# Substitutions in a minibinder against an invasion associated locus B family protein

The target is an invasion associated locus B family protein from Hyphomicrobiales.

Target sequence: MTCKLSTATRSVIASAFFVAGMAGVAFAQDSSGDASQAQPPKGWFKACTKQADNDVCITQNLKAASNGQLVTAVGLITVKGKANQKLLQVSVPSARLIQPGIAMQIDDNKKQQLGYAVCMPDKCVAEVPLSDGLVNAFKRGGQVTFTSVNFRRQPNPVEVSLKGFTDAFEGAPMKQSELQQRQKLLQQQMQKKADTARQQLEQAQEKAKKQGN

Starting binder sequence: QRRFSIFLYRDDNDDLRAAAYDEDGGGVFFFVSFKVKDDDGDDIYFFIFQYYYNNQIHFSFYTYRRR

Backbone model:
């Protein structure tokens, strides 16, 4: 089931008290003139956001190839507040056999299979509930290996060091104020550019109609 | 021009989940779905997507009410 929502709206909850699907404004996202090609932070880090009295944190490791393409993303997701949820989410490149899922092995411990939840054109995402036991295994472990099976039936292992996991998971997230300021500025720039692009499109469409008359 | 497609699916508990795809370049890394009850007892779903782009972490947020 595919649903396109053209709205990238940060829902500060003035949640509509009507039954409302999100009515969207399509954003043309201009990703920047800053042109940073820097890789994501190496190793484990935690990013958090707050939505509608729910604190959402993702302790994550983003493994990229030398060309900057993401090879594996590993996230330990916690939701605290009006909802309470813990999840492990792992992605691998697409073109994987579905039924084997992703085999996860911490050091030489018993392998655990992660079932795929969704595949996108560029990646497949597996997830399982995040138990306290699994968190403790990450804290005690040295390395975790995620093995998918490619379309040629070959195992494709990716090794992720657990060095720094405990400090990231238990420590402070990236500064919330700095993250919020960067997101607010980018949202304002994208809103302004989207508004300008709509106005320019409407003027061009009106001009074309007049010339057609 | 970046366009996101959002895909809805149900988990093993029949709860609504969402994933997102950046049609202009696959930059969405994590998908978080959860629900809360409003004052009328209706489900409100929250979908949060984390992506990393231009050395910055971004979150996008959507809500959905389902009856």
């Amino acid at each position: 089931m595919t649903c396109k929502l053209s709205t990238a709206t940060r829902s500060v909850i003035a949640s509509a008290f009507f039954v409302a699907g999100m009515a969207g404004v399509a954003f043309a996202q201009d990703s920047s003139g800053d042109a940073s090609q820097a890789q994501p932070p190496k190793g484990w880090f935690k990013a958090c956001t707050k939505q509608a009295d729910n604190d959402v944190c993702i302790t994550q490791n983003l493994k990229a190839a030398s060309n900057g393409q993401l090879v594996t993303a590993v996230g330990l997701i916690t939701v605290k507040g009006k909802a309470n949820q813990k999840l492990l989410q792992v992605s691998v490149p697409s073109a994987r056999l579905i039924q084997p899922g992703i085999a996860m092995q911490i050091d030489d411990n018993k392998k655990q299979q992660l079932g795929y939840a969704v595949c996108m054109p560029d990646k497949c995402v597996a997830e399982v509930p995040l138990s306290d036991g699994l968190v403790n295994a990450f804290k005690r472990g040295g390395q975790v290996t995620f093995t998918s099976v490619n379309f040629r039936r070959q195992p494709n292992p990716v090794e992720v060091s657990l060095k720094g996991f405990t400090d990231a998971f238990e420590g402070a997230p990236m500064k919330q104020s700095e993250l919020q300021q960067r997101q607010k500025l980018l949202q304002q720039q994208m809103q302004k550019k989207a508004d300008t692009a709509r106005q320019q499109l409407e003027q061009a469409q009106e001009k074309a109609k007049k010339q057609g008359n | 021009q970046r366009r996101f497609s959002i895909f809805l699916y149900r988990d093993d508990n029949d709860d609504l989940r969402a994933a997102a795809y950046d049609e202009d370049g696959g930059g969405v890394f994590f998908f978080v779905s959860f629900k809360v009850k409003d004052d009328d007892g209706d489900d409100i779903y929250f979908f949060i997507f984390q992506y990393y782009y231009n050395n910055q972490i971004h979150f996008s947020f959507y809500t959905y009410r389902r009856r």

All structures and binding effects described here are predicted by computation rather than measured.

## Candidate 1: Y9N/I57H/F59T

In the starting binder, Y9 on strand 1 rests against target V118. On strand 5, I57 contacts target F45, M174 and L179, while F59 covers target A47, C48 and T49.

Y9N/I57H/F59T leaves a far weaker predicted binder, with no reliable placement on the target. Replacing large, mostly nonpolar side chains with polar ones probably sacrifices too much packing, though their separate effects are unknown. The starting design remains the current lead.

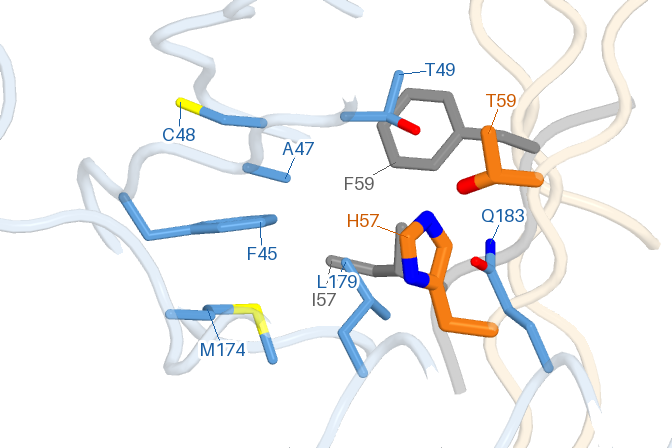
I57H/F59T overlaid on the starting pose near target F45, A47, T49 and L179, with old side chains gray, new ones orange and target residues blue. Throughout, dashed lines are the polar contacts of just the one model drawn; some don't hold up in repeat predictions, and the text doesn't count them.

## Candidate 2: G26V/F29E

Binder G26 lies in a loop without lasting target contact, and F29 on strand 3 touches target L62 and L70.

The G26V/F29E change seems to help predicted binding, and this candidate becomes the current lead. V26 stays free and E29 keeps the contact with target L62. The binder shifts, bringing F46 against target Q51, I48 against target T49, and Y52 into a hydrogen bond with target Q183. Glutamate may suit the positive charge of nearby target K123, but either substitution could be responsible.

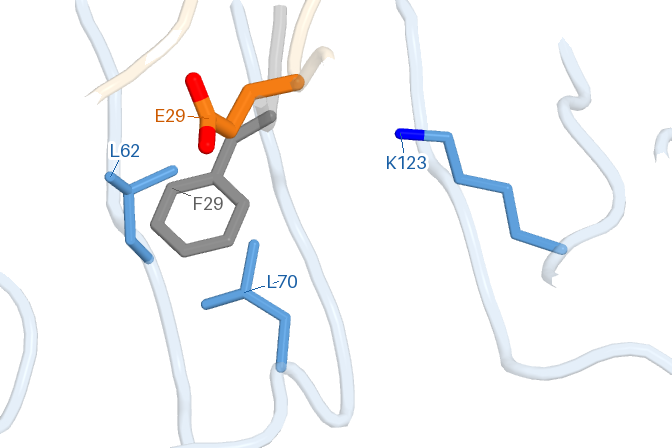
F29E beside target L62, L70 and K123.

## Candidate 3: N55Y/Q56N/H58F

Binder loop residue N55 contacts Q183 on a target helix. On strand 5, Q56 grazes target Q176, L179 and Q180, while H58 has no regular partner.

When you put N55Y/Q56N/H58F into the binder, predicted affinity falls. Y55 contacts target A38 and Q183 and hydrogen-bonds to Q187, N56 bonds to target Q180, and F58 reaches target A26. These gains apparently fail to offset losses that include the hydrogen bonds from binder S33 to target Q85 and binder Y52 to target Q183.

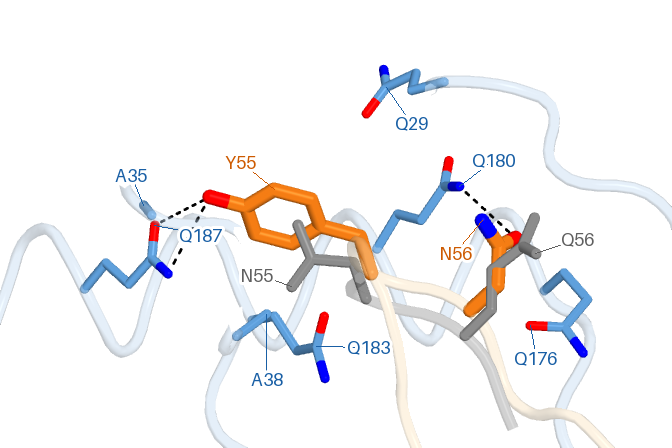
N55Y/Q56N with target A38, Q180, Q183 and Q187.

## Candidate 4: R3M/V28W

Both positions lie in binder loops. R3 makes no persistent contact, whereas the V28 backbone hydrogen-bonds to target K123.

R3M/V28W leaves a much weaker predicted binder than the current lead. M3 brushes target Q189, and W28 lies against target P40, L62 and G68 without the backbone bond. Accommodating the bulky indole may pull the binder out of its favorable alignment.

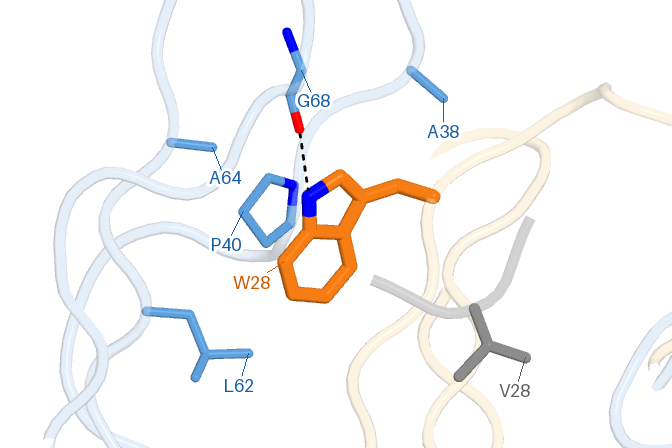
V28W near target P40, L62 and G68, with the earlier binder overlaid on the new pose.

## Candidate 5: F46Y/Y64L/R67N

Binder F46 on strand 4 touches target Q51 and A52. Neither Y64 on strand 5 nor the terminal R67 engages the target consistently.

The F46Y/Y64L/R67N change seems to do almost nothing to predicted binding and is not kept. Despite a shift in pose, Y46 has the same partners, suggesting room for a hydroxyl, and L64 and N67 remain unengaged.

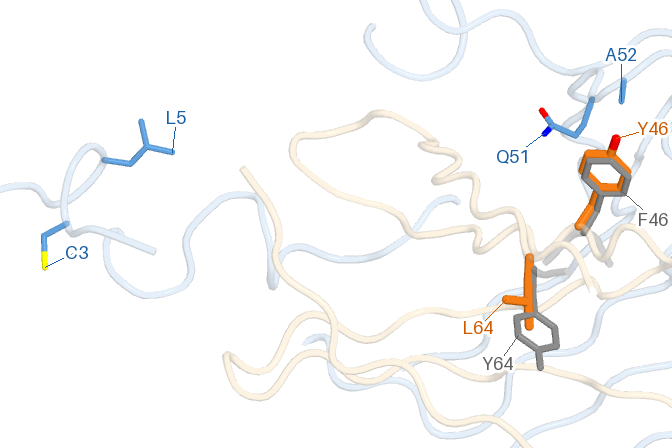
F46Y/Y64L with target C3, L5, Q51 and A52.

## Candidate 6: F46Y/Q56N/H58S

In the current lead, F46 meets target Q51 and A52, Q56 skims the target helix around L179, and H58 has no settled contact.

With F46Y/Q56N/H58S in the binder, computed affinity falls. Y46 keeps its partners, N56 moves against target R182, and S58 grazes target L179 and Q183. Binder Y52 loses its bond to target Q183, and binder E29 leaves target L62. Since candidate 5 tolerates F46Y, the strand 5 substitutions are the likelier cause.

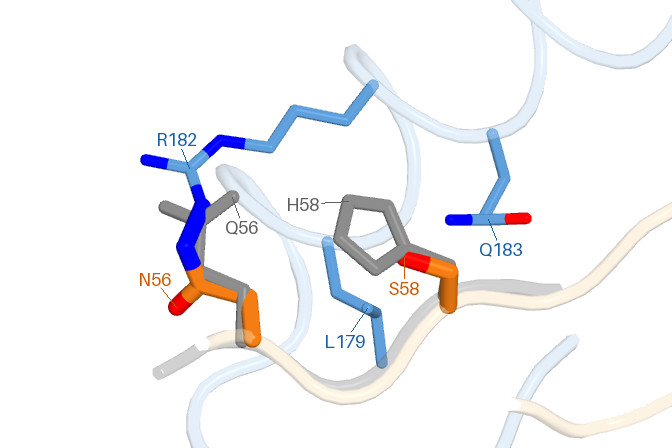
Q56N/H58S near target L179, R182 and Q183, with the earlier binder overlaid on the new pose.

## Candidate 7: Q1M/R67T

Q1 and R67 are the ends of the binder chain, and neither holds on to the target.

Q1M/R67T leaves an about equally good predicted binder, so the current lead stands. Binder Y9 gains a hydrogen bond to target E127, but both ends remain free, which probably explains their indifference to substitution.

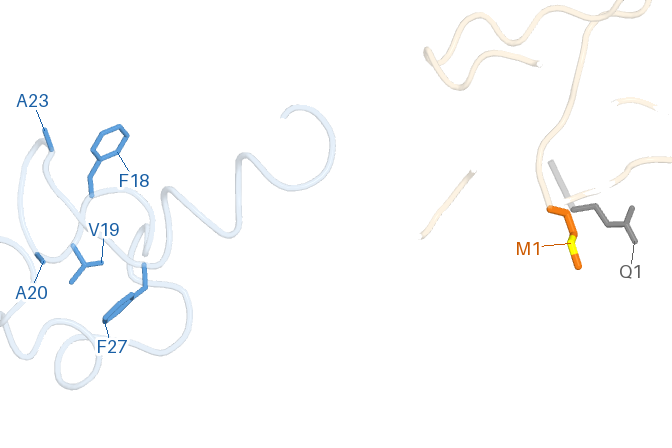
Q1M with target F18, V19, A23 and F27.

## Candidate 8: R2L/E29Q/R67F

Binder E29 touches target L62, while R2 and R67 lie in the tails without stable partners.

The R2L/E29Q/R67F change seems to hurt modelled binding. L2 stays free, Q29 moves to target L70, and F67 finds target K4. As the binder shifts, its N55 separates from target Q183. Glutamine resembles glutamate without the charge, so the result hints that charge matters here, although the tail substitutions may contribute.

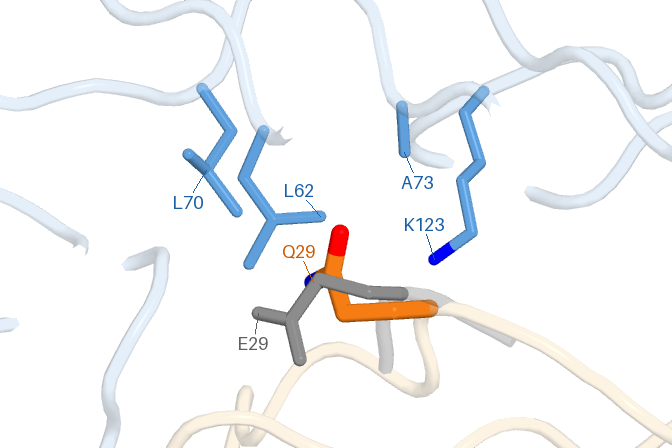
E29Q among target L62, L70, A73 and K123.

## Candidate 9: E29F/Q56N

Binder E29, next to target L62, reverts to phenylalanine, and Q56, at the edge of the target helix, is shortened.

When you put E29F/Q56N into the binder, expected affinity drops. F29 again contacts target L62 and L70, and N56 only brushes target Q176 and L179. Losing the charge could explain this, but Q56N also occurs in candidates 3 and 6, so it is equally suspect.

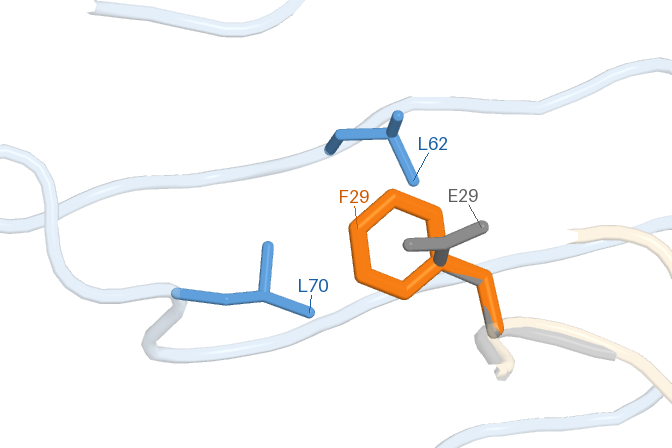
E29F near target L62 and L70, with the earlier binder overlaid on the new pose.

## Candidate 10: F46K/S60H

Binder F46 lies against target Q51 and A52, while S60 on strand 5 lacks a consistent partner.

F46K/S60H leaves the binder about as strong in prediction and is not carried forward. K46 reaches the same target residues, and H60 stays free. Elsewhere, contacts are traded: binder F7 gains target M120, for example, while binder F31 loses it. Lysine's methylene chain can apparently stand in for the ring.

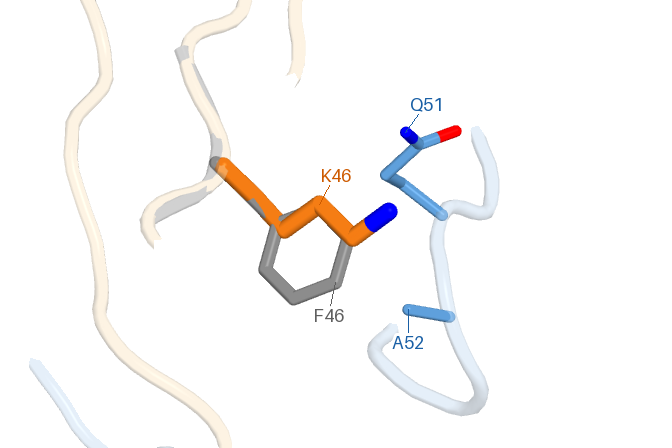
F46K beside target Q51 and A52.

## Candidate 11: F30N/H58L/Y64F

Binder F30 on strand 3 sits in a largely nonpolar patch formed by target I58, Q60, L62, A73, V74 and G75. Binder H58 and Y64 make no lasting contacts.

The F30N/H58L/Y64F change seems to hurt predicted binding. N30 touches target I58 and hydrogen-bonds to Q60 but leaves the rest of the patch uncovered, and the pose shifts. Because L58 and F64 remain unengaged, loss of the ring at position 30 is the likeliest cause.

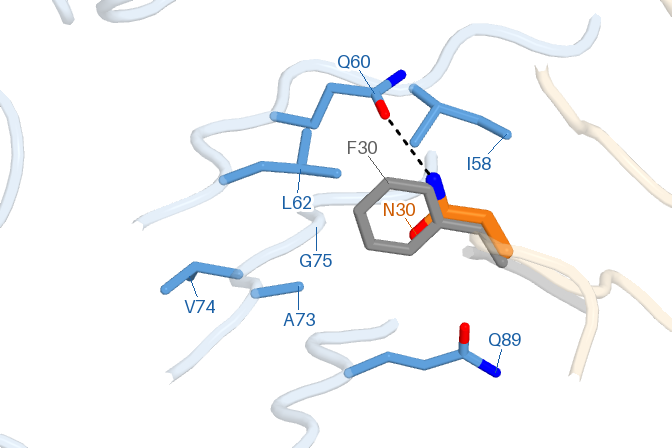
F30N among target I58, Q60, L62, A73, V74 and G75.

## Candidate 12: F7V/V28W/F59V

Binder F7 on strand 1 has no steady partner in the current lead. V28 bonds through its backbone to target K123, and F59 covers target A47 through T49.

With F7V/V28W/F59V in the binder, predicted affinity falls sharply. No dependable pose emerges, so new contacts cannot be assigned. The result echoes candidates 1 and 4, suggesting that a smaller residue at 59, tryptophan at 28, or both are costly.

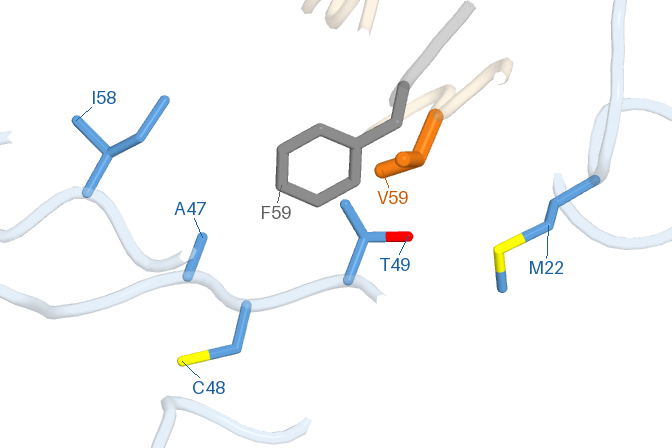
F59V overlaid on the earlier pose near target A47, C48 and T49.

## Candidate 13: I6V/Y9W/D14G

In the current lead, Y9 only grazes target A117, V118 and E127. Binder I6 on strand 1 and D14 on strand 2 have no regular contacts.

I6V/Y9W/D14G leaves a stronger predicted binder, which becomes the current lead. W9 packs against target V118, while V6 and G14 stay free. In the shifted pose, the binder's G27 backbone hydrogen-bonds to target D122 and K123, and F31 trades packing with target M120 for Q89. Binder E29 leaves target L62, lying against L70 and forming a salt bridge with K123. The larger indole may seat this side of the binder better, though no candidate isolates it.

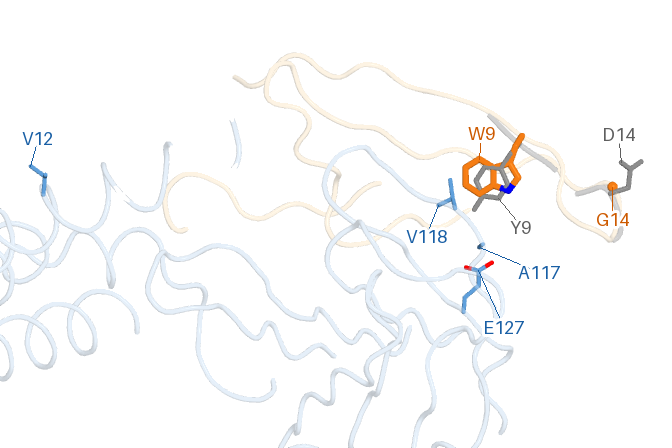
Y9W/D14G with target V12, A117, V118 and E127.

## Candidate 14: G25N/S33I

Binder loop residue G25 shares a backbone-to-backbone hydrogen bond with target D122. On strand 3, the S33 backbone bonds to target Q85.

The G25N/S33I change seems to hurt computed binding. I33 keeps its bond, but N25 instead leans on target P121, and binder V28 loses its bond to target K123. The loop may need glycine's conformational freedom to align its backbone with the target.

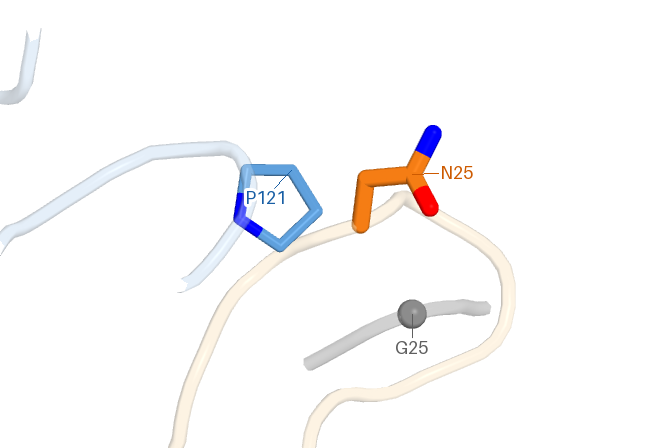
G25N beside target P121.

## Candidate 15: V32Q/F34M/Q50A

On binder strand 3, V32 contacts target V56 and I77, and F34 contacts target N54, V79 and A83. Q50 on strand 4 touches target I58 and hydrogen-bonds to Q60.

When you put V32Q/F34M/Q50A into the binder, predicted affinity falls steeply, and the complex has no trustworthy arrangement. Plausible causes are a polar amide facing nonpolar residues, the missing ring, and a side chain that can no longer bond to target Q60.

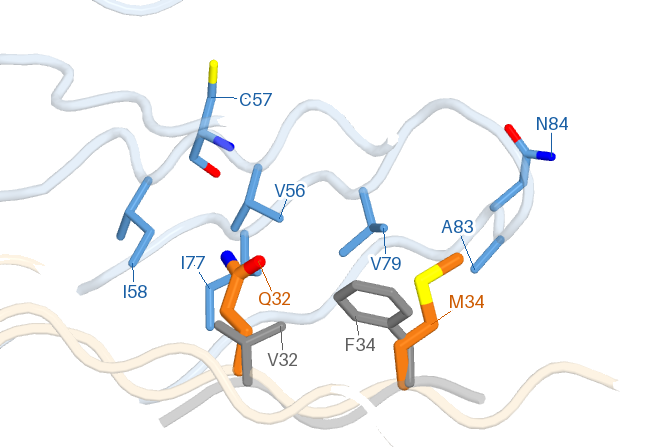
V32Q/F34M overlaid on the earlier pose near target V56, I77, V79 and A83.

## Candidate 16: Y21E/V32Q/I57L

Binder Y21 on strand 2 rests on target P121, and V32 meets target V56 and I77. I57 touches target F45 and makes a backbone hydrogen bond with Q176.

Y21E/V32Q/I57L leaves a far weaker predicted binder, again without a reliable pose. V32Q is shared with candidate 15, which points to the cost of burying a polar group there, although the other substitutions cannot be cleared.

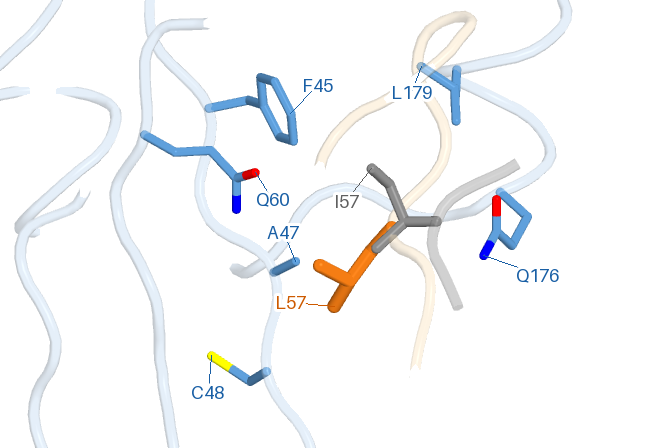
I57L overlaid on the earlier pose near target F45, Q176 and L179.

## Candidate 17: A19G/E29Y

Binder A19 on strand 2 lightly touches target M120. E29 contacts target L70 and pairs with the charge of K123.

The A19G/E29Y change seems to hurt predicted binding. G19 loses contact, and Y29 covers target L62 and L70 but cannot form the salt bridge. The binder shifts, losing its G27 bonds to target D122 and K123. As in candidate 9, a ring appears to serve less well than glutamate, though glycine may also destabilize strand 2.

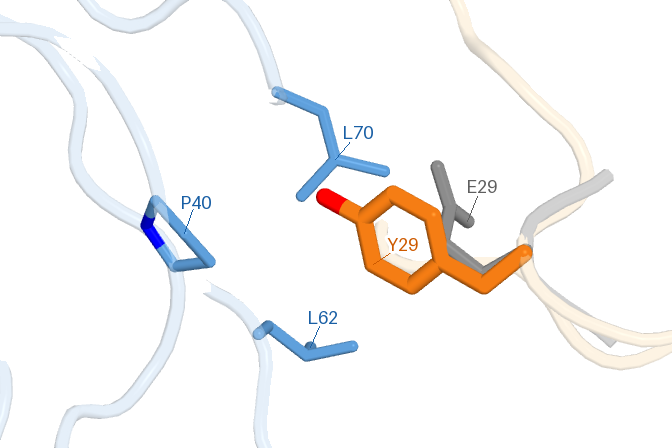
E29Y near target P40, L62 and L70, with the earlier binder overlaid on the new pose.

## The final design: I6V/Y9W/D14G/G26V/F29E

Candidate 13, which also carries the substitutions of candidate 2, is the best overall. It is predicted to bind far better than the starting design, and its interface is modelled with confidence.

Final binder sequence: QRRFSVFLWRDDNGDLRAAAYDEDGVGVEFFVSFKVKDDDGDDIYFFIFQYYYNNQIHFSFYTYRRR

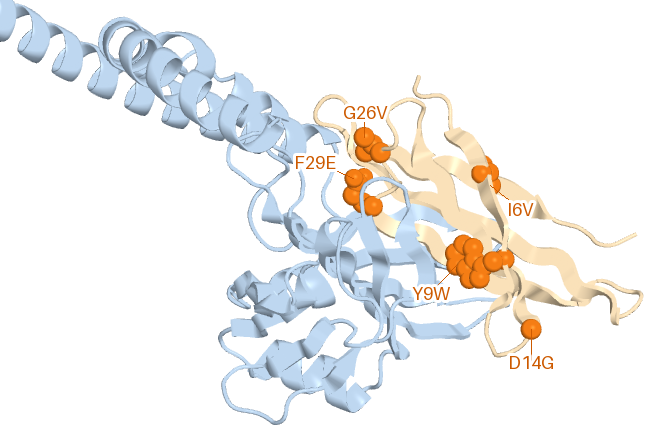
The final complex, with the target pale blue, the binder pale orange and side chains that differ from the start as orange spheres.

## What this target wants from a binder

The predictions favor a nonpolar binder face laid across the target's strands. Binder F30 covers the patch around target I58 and L62, V32 meets target V56 and I77, and F34 meets target V79. Binder I57 and F59 extend this face over target F45 and A47 through T49, while W9 and Y21 place rings on target V118 and P121.

Around this packing, the predictions favor specific polar contacts: binder E29 with target K123, binder Q50 with target Q60, and binder Y52 with target Q183. They also favor keeping binder G25, G27 and V28, in the loop that forms backbone bonds with target D122 and K123.

Substitutions to avoid in the binder include polar residues at 30 and 32, small ones at 59, tryptophan at 28, asparagine at 25 or 56, and loss of the charge at 29. Each appears only alongside other substitutions, so these warnings are inferences. Binder position 46 accepts tyrosine or lysine, and changing the terminal residues brings no predicted benefit. A new contact is seldom predicted to pay when it displaces hydrogen bonds already in place.